An isoleucine on the face of a helix, a hydrophobic spot flanked by aspartates, was the most distinctive residue of this site on lactoylglutathione lyase from Paenibacillus. A 69-residue minibinder was modelled against it. All the structures and binding outcomes here were computed, and none was measured.

Target sequence: MPNITVISINVADMTIAIDFYCNKLGFEISTQYDDSLVSLKHEPIPIVLCQVELSTQVQYPRESQVVIGLQVEDLVTSIKQYKQLGIEVLYDETRECPPGIYSAIADPFGNVIELLEYR

Starting binder: GKKKITVFVIDEPEFENAPEEYKDKIEEAIKELKNSPYAVKYSDDGKVKIAVSRRPNGTIRAYLVYENQ

Modelled complex:
Amino acid sequence: MPNITVISINVADMTIAIDFYCNKLGFEISTQYDDSLVSLKHEPIPIVLCQVELSTQVQYPRESQVVIGLQVEDLVTSIKQYKQLGIEVLYDETRECPPGIYSAIADPFGNVIELLEYR
Amino acid sequence: GKKKITVFVIDEPEFENAPEEYKDKIEEAIKELKNSPYAVKYSDDGKVKIAVSRRPNGTIRAYLVYENQ
């Protein structure tokens, strides 16, 4: 059985992506391979930012897509903090799901990240 | 190694609050959104990237990007 070994996030602008994922979300750069390819420190699976030409126009949640989830300790606090940073928060109020509560944010390119607080 | 990038965000309809020197570039970039979901211009001195895209709610967001320490 194959294993998930990397998560690649396509971004239309690497400088704005680094601001979003590092300055705002708190990831750290592991390696910058070139102007269009940057890895972020993340365990157990590294995250790679890959520059592409266009932002996505896939509609969340109506259209089929893969969405990564980030665990947060306090979802209400995370929503407030991300909104203060100007991050697009897609659900201002928390939503119920089987493992707990969740919301979602979008990066500047339309990539959606769910935020999950376990109960 | 921390990279020093500062991004200021200006959301429609508040583009009139943008620094005067960037308003024309914001307008130019917005015109390109009919052909692309993301558009980039540079200030006249080349030191500030001015980018625009559509938000999920359909309105436009402008980014003023400063890359220095």
């Amino acid at each position: 059985m194959p294993n998930i070994t990397v998560i690649s996030i396509n971004v239309a602008d690497m400088t704005i992506a680094i601001d979003f994922y590092c300055n705002k979300l708190g990831f750290e750069i592991s390696t910058q391979y070139d102007d269009s390819l940057v890895s972020l420190k993340h365990e157990p699976i590294p995250i790679v930012l890959c520059q592409v030409e266009l932002s996505t126009q896939v509609q969340y949640p109506r259209e089929s897509q893969v969405v990564i989830g980030l665990q947060v300790e306090d979802l209400v606090t995370s929503i407030k903090q991300y909104k203060q940073l100007g991050i697009e928060v897609l659900y201002d109020e928390t939503r119920e799901c089987p493992p707990g509560i969740y919301s979602a944010i979008a990066d500047p390119f339309g990539n959606v990240i769910e935020l999950l607080e376990y109960r | 190694g921390k990279k020093k990038i500062t991004v200021f965000v200006i959301d429609e309809p508040e583009f009139e609050n943008a620094p005067e020197e960037y308003k024309d570039k914001i307008e130019e970039a917005i015109k390109e959104l009919k052909n692309s979901p993301y558009a980039v211009k540079y200030s006249d001195d080349g030191k500030v990237k001015i980018a625009v895209s559509r938000r999920p709610n359909g309105t436009i967001r402008a980014y003023l990007v400063y890359e220095n320490q």

That isoleucine, target Ile16, lay under binder Tyr63 and Val65 on strand 4. Target Asp13 took a hydrogen bond from binder Tyr38 and a salt bridge from binder Lys49, while binder Arg55 and Arg61 paired with target Glu88. Each candidate was built on the best design so far, the incumbent, and compared with it.

The first candidate combined the loop replacements A39P and P56Q, and it ranked higher, becoming the incumbent. Binder Pro56 had rested against target Glu88 and Leu90. Gln56 hydrogen-bonded to the target backbone at Val58 and Tyr60, lay against Leu90 and Val112, and bonded to Glu88 through its own backbone, as binder Asn57 now did too. These gains apparently outweighed the loss of the arginine salt bridges to Glu88. Position 39 made no stable contact either way, though an indirect contribution could not be excluded.

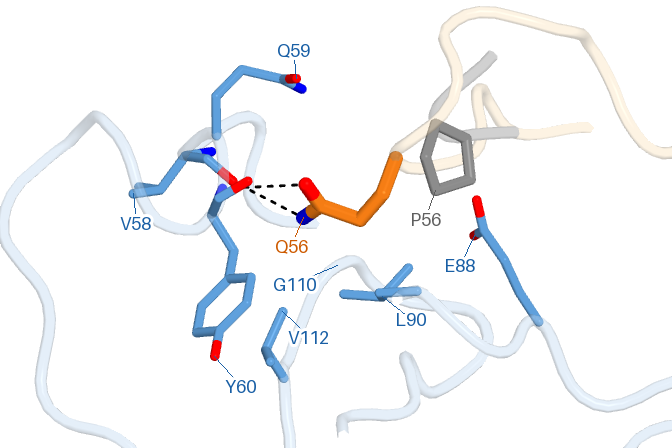
P56Q, with the old side chain gray, the new one orange, and target residues including Val58, Tyr60 and Glu88 blue. Throughout, dashed lines are the polar contacts of just the one model drawn; some don't hold up in repeat predictions, and the text doesn't count them.

With A51R and R55E on strand 3, the predicted effect was negative. Binder Ala51 had only grazed target Ile16, whereas Arg51 met Ile16 and Phe109 and hydrogen-bonded to target Ser55 and the Pro108 backbone. Binder Glu55, however, put a negative charge beside target Glu88, and that repulsion may have cost more than the new contacts returned.

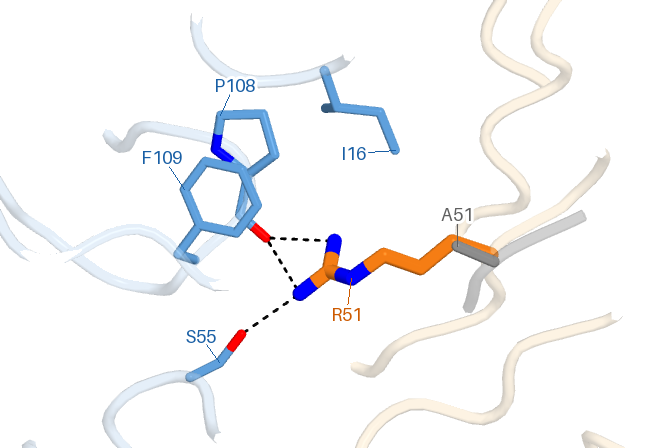
A51R with target Ile16, Ser55, Pro108 and Phe109.

Lysines at the same positions, A51K and R55K, ranked lower. Binder Lys55 kept both the positive charge and the contact with target Glu88, while Lys51 reached target Asp13, Ile16 and the Ala12 backbone. Repulsion could not explain this result, so perhaps a long, charged side chain at 51 was costly to strip of water near Ile16.

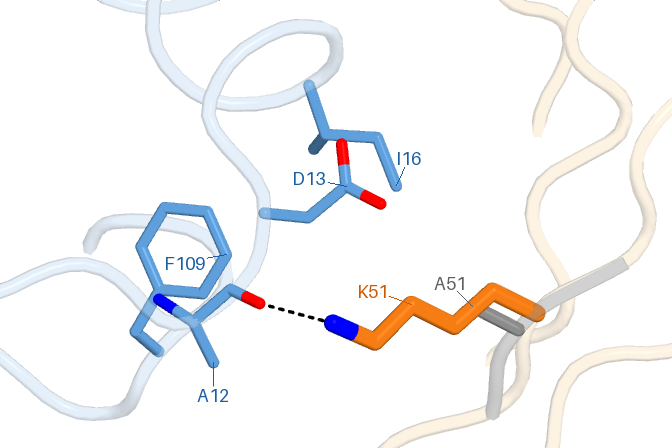
A51K with target Ala12, Asp13, Ile16 and Phe109.

Next came V7K and P37A, and this candidate ranked far worse. In the incumbent, Val7 on strand 1 had touched target Asp19, and loop residue Pro37 had touched target Gln57. The variant could not be placed reliably on the target, so its contacts offered no explanation and neither replacement could be singled out.

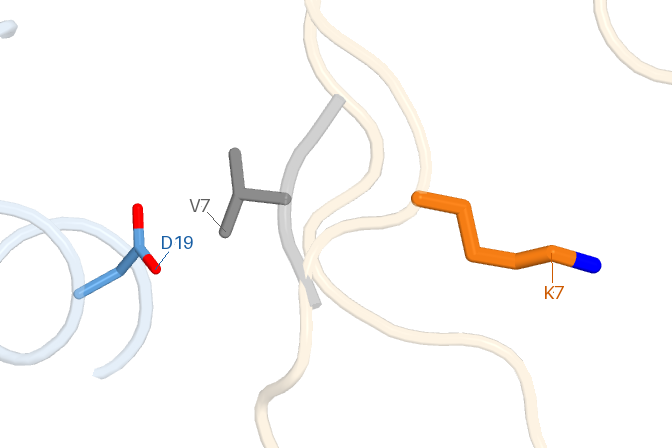
V7K overlaid on the earlier design's pose, beside target Asp19.

Pairing P37N with N57S increased predicted affinity, and both loop replacements were carried forward. Binder Asn37 kept the proline's contact with target Gln57, settled against target Ser55 and hydrogen-bonded to its backbone, which a proline side chain cannot do. Binder Ser57 simply preserved the backbone bond to target Glu88, making position 37 the likelier, though unproven, source of the gain.

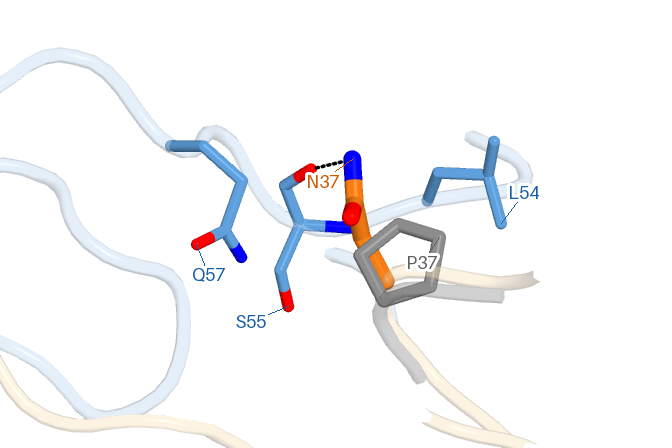
P37N alongside target Leu54, Ser55 and Gln57.

The single replacement R54Y, on strand 3, ranked lower. Binder Arg54 had no lasting contact with the target, and the tyrosine only brushed target Gln57. Meanwhile, binder Tyr38 lost its packing against target Ala12, Asp13 and Phe109, suggesting that the new ring disturbed another part of the interface.

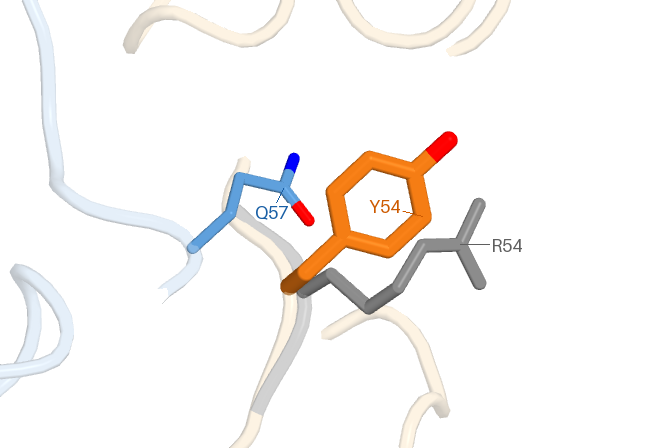
R54Y near target Gln57.

When Q56L and V65Q were made together, the modelled interface deteriorated sharply. Binder Leu56 touched target Leu90 and Ala106 but could not reproduce the glutamine's hydrogen bonds to the target backbone, which by then involved Gly110 as well as Val58 and Tyr60. Binder Gln65 stayed on target Ile16 and added a bond to Asp13. Both the lost backbone bonds and a polar amide beside Ile16 were plausible costs.

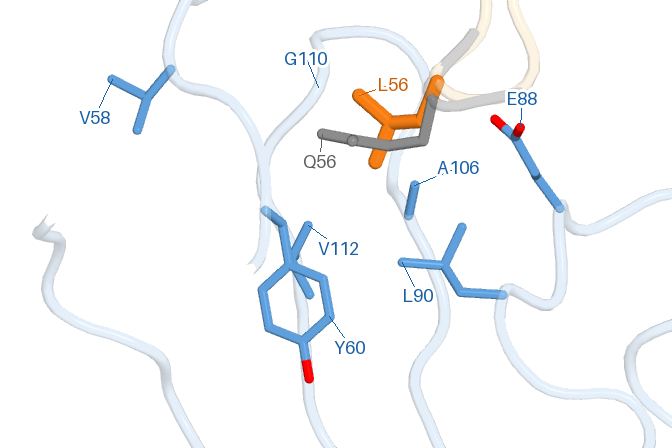
Q56L among target Val58, Tyr60, Leu90, Ala106 and Gly110.

The candidate carrying N37Q and Y63S ranked far lower. Binder Asn37 had bonded to the target's Ser55 backbone, and Tyr63 had covered target Ile16 and Pro108. No trustworthy pose emerged for the variant, so the cause remained a guess: serine may have been too small to replace the ring, or glutamine too long for the bond.

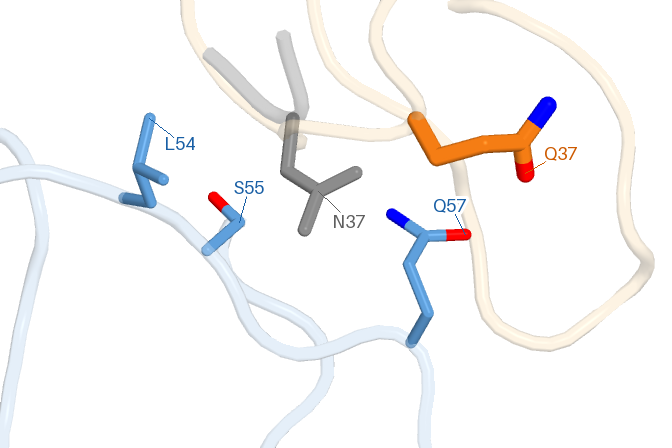
N37Q superimposed on the earlier design's pose, with target Leu54, Ser55 and Gln57.

For V7I alone, the predicted effect was positive, and this candidate became the incumbent. Binder Val7 had reached only target Asp19, while isoleucine kept that contact and extended to Ile16. The extra carbon probably helped bury the hydrophobic spot while retaining the beta-branched shape that suits a strand.

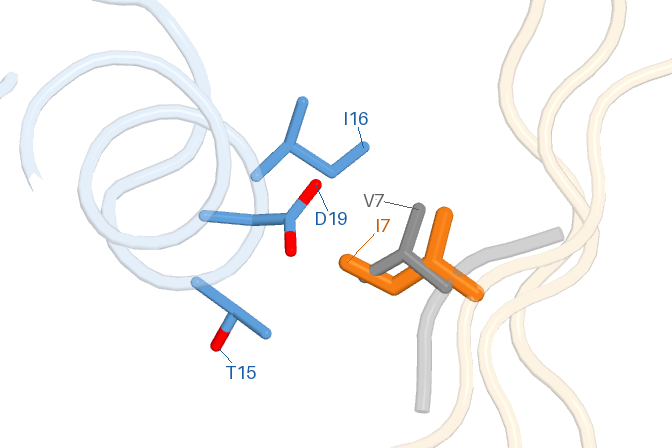
V7I facing target Thr15, Ile16 and Asp19.

The loop replacement Y38K decreased predicted affinity. Binder Tyr38 had nestled against target Ala12, Asp13 and Phe109 and hydrogen-bonded to Asp13. Lysine exchanged all of this for a contact with target Leu54, and binder Asn37 lost its packing against target Ser55. A flexible chain seemed a poor substitute for a flat ring with a polar tip.

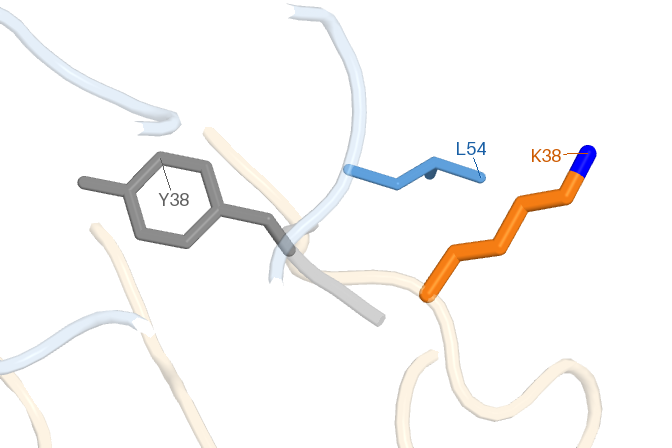
Y38K beside target Leu54, with the old binder overlaid on the new pose.

Y38K appeared again, now with E32K on helix 1, and the pair ranked worse. Position 32 had no stable target contact in either form. This time binder Lys38 formed a salt bridge with target Glu53 and touched Leu54, but even that charge pair apparently failed to repay the loss of the tyrosine's contacts.

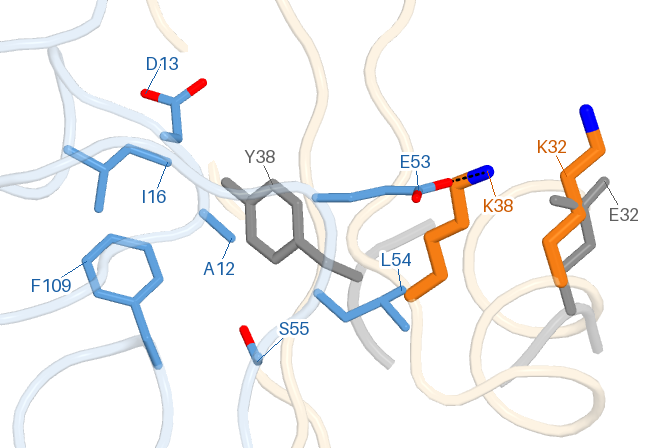
Y38K and E32K, with target residues including Asp13, Glu53, Leu54 and Phe109.

R55Q with Y63H had a strongly negative predicted effect. Both binder positions kept their partners, Gln55 against target Glu88 and His63 against target Ile16 and Pro108. Elsewhere, though, binder Ile7 came away from target Ile16 and binder Asn37 from target Ser55. The smaller, more polar ring or the missing positive charge may have shifted how the binder sat.

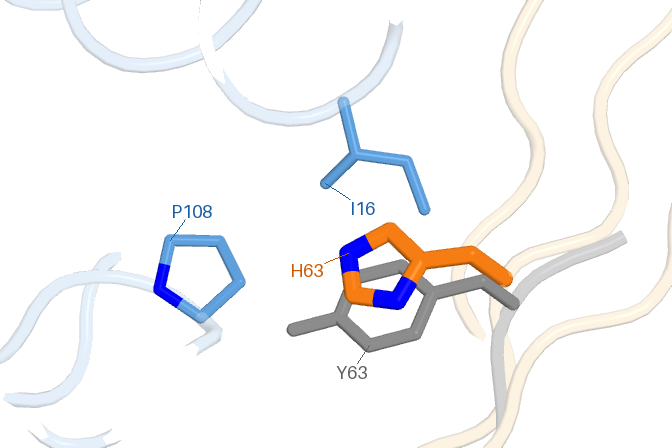
Y63H against target Ile16 and Pro108.

After Q56E and S57T, predicted affinity decreased steeply. Binder Thr57 retained the backbone bond to target Glu88. Glu56, although nearly the same shape as glutamine, lost the bonds to the target backbone at Val58, Tyr60 and Gly110. A carboxylate cannot donate hydrogen bonds as an amide does, and this one also lay against the acidic Glu88, making it the likelier culprit.

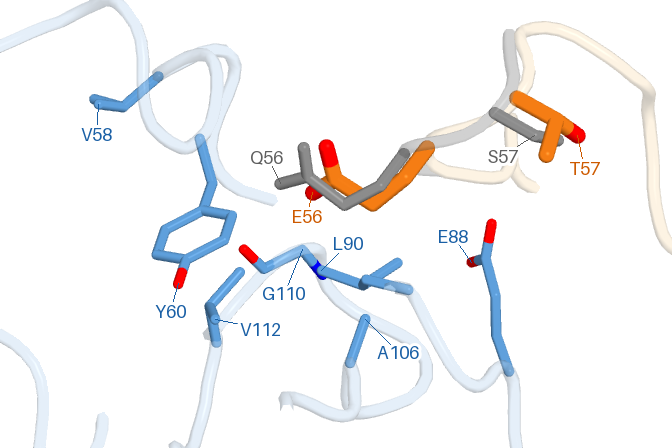
Q56E and S57T with target Val58, Tyr60, Glu88 and Gly110.

The combination of N37T and Y63W ranked about level with the incumbent, which stayed in place. Binder Thr37 reproduced the asparagine's hydrogen bond to the target's Ser55 backbone, and Trp63 covered target Ile16 and Pro108 as tyrosine had. Another short polar residue and another large aromatic seemed to do the same jobs, although offsetting effects remained possible.

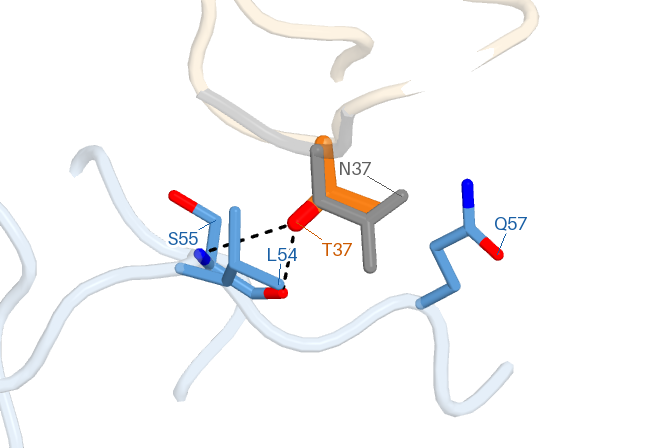
N37T next to target Leu54, Ser55 and Gln57.

S43L, a lone loop replacement, ranked far worse. Neither serine nor leucine made stable contact with the target, yet binder Asn37 lost its hold on target Ser55, and binder Tyr38 traded target Ala12 for Leu54. The effect was presumably indirect, perhaps through a change in the shape of the binder's loop.

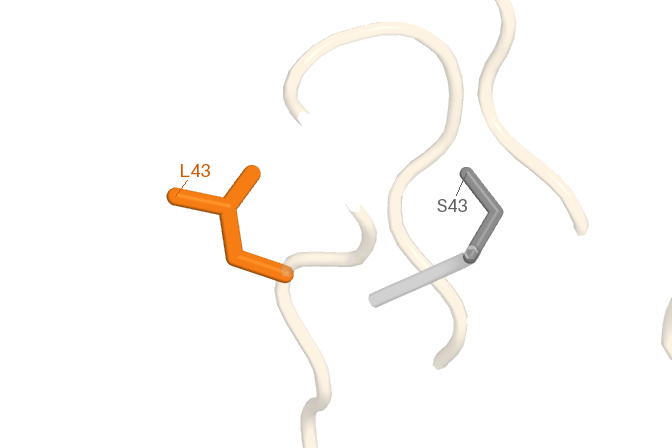
S43L, with the old binder overlaid on the new pose and no target residue near enough to draw.

With S36R and Y63V, the modelled interface deteriorated greatly. Binder Ser36 had scarcely reached target Leu54, whereas Arg36 lay against target Leu54 and Gln57 and bonded through its backbone to Ser55. Binder Val63, however, kept target Ile16 but lost Pro108. Binder Ile7 also left Ile16, and the hydrogen bonds from binder Tyr38 to target Asp13 and from binder Ser53 to the target's Pro108 backbone disappeared. Removing the ring may have unsettled the surrounding interface.

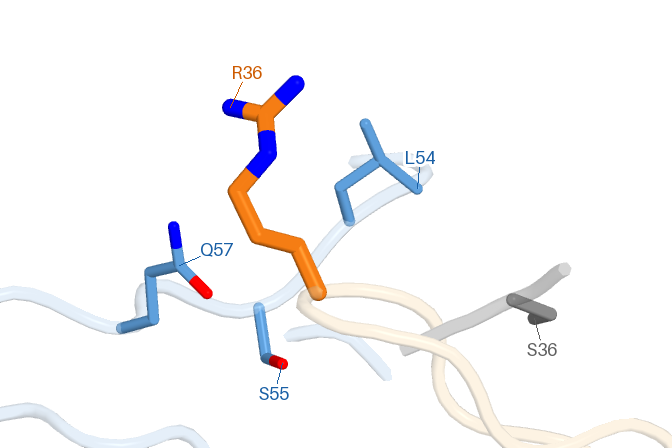
S36R with target Leu54, Ser55 and Gln57, the old binder superimposed on the new pose.

The best design overall carried V7I, P37N, A39P, P56Q and N57S. It ranked far higher than the start, and its interface was predicted with confidence.

Final binder: GKKKITIFVIDEPEFENAPEEYKDKIEEAIKELKNSNYPVKYSDDGKVKIAVSRRQSGTIRAYLVYENQ

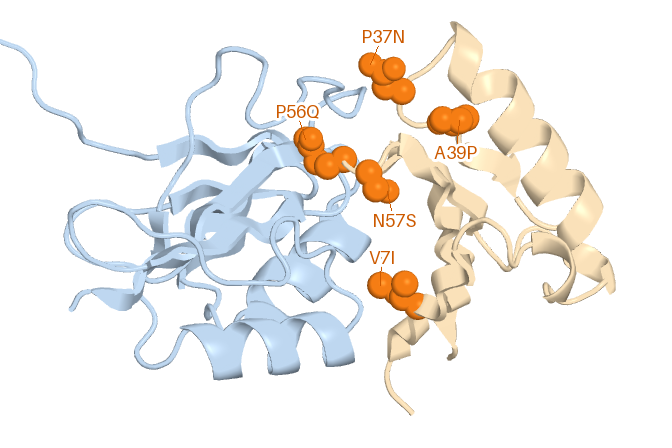
The whole final complex, with the target pale blue, the binder pale orange and side chains that differ from the start as orange spheres.

Taken together, the predictions favored hydrophobic cover for target Ile16, surrounded by hydrogen bonds to the backbone of the target's loops. The cover came from binder Ile7, Val65 and a large aromatic at 63, tyrosine or possibly tryptophan, that also reached target Pro108. The backbone bonds came notably from glutamine at binder position 56 and a short polar residue, asparagine or threonine, at 37. Binder Tyr38 suited the patch around target Asp13 and Phe109, with binder Lys49 and Arg55 facing target Asp13 and Glu88 respectively.

On the binder, the predictions disfavored lysine at 38, leucine at 43 and tyrosine at 54, each tested alone, even though the last two positions hardly met the target. Less certainly, because the evidence came from paired replacements, they also argued against lysine at 7, long cationic residues at 51, an acid at 55, loss of the amide at 56, and a smaller side chain at 63.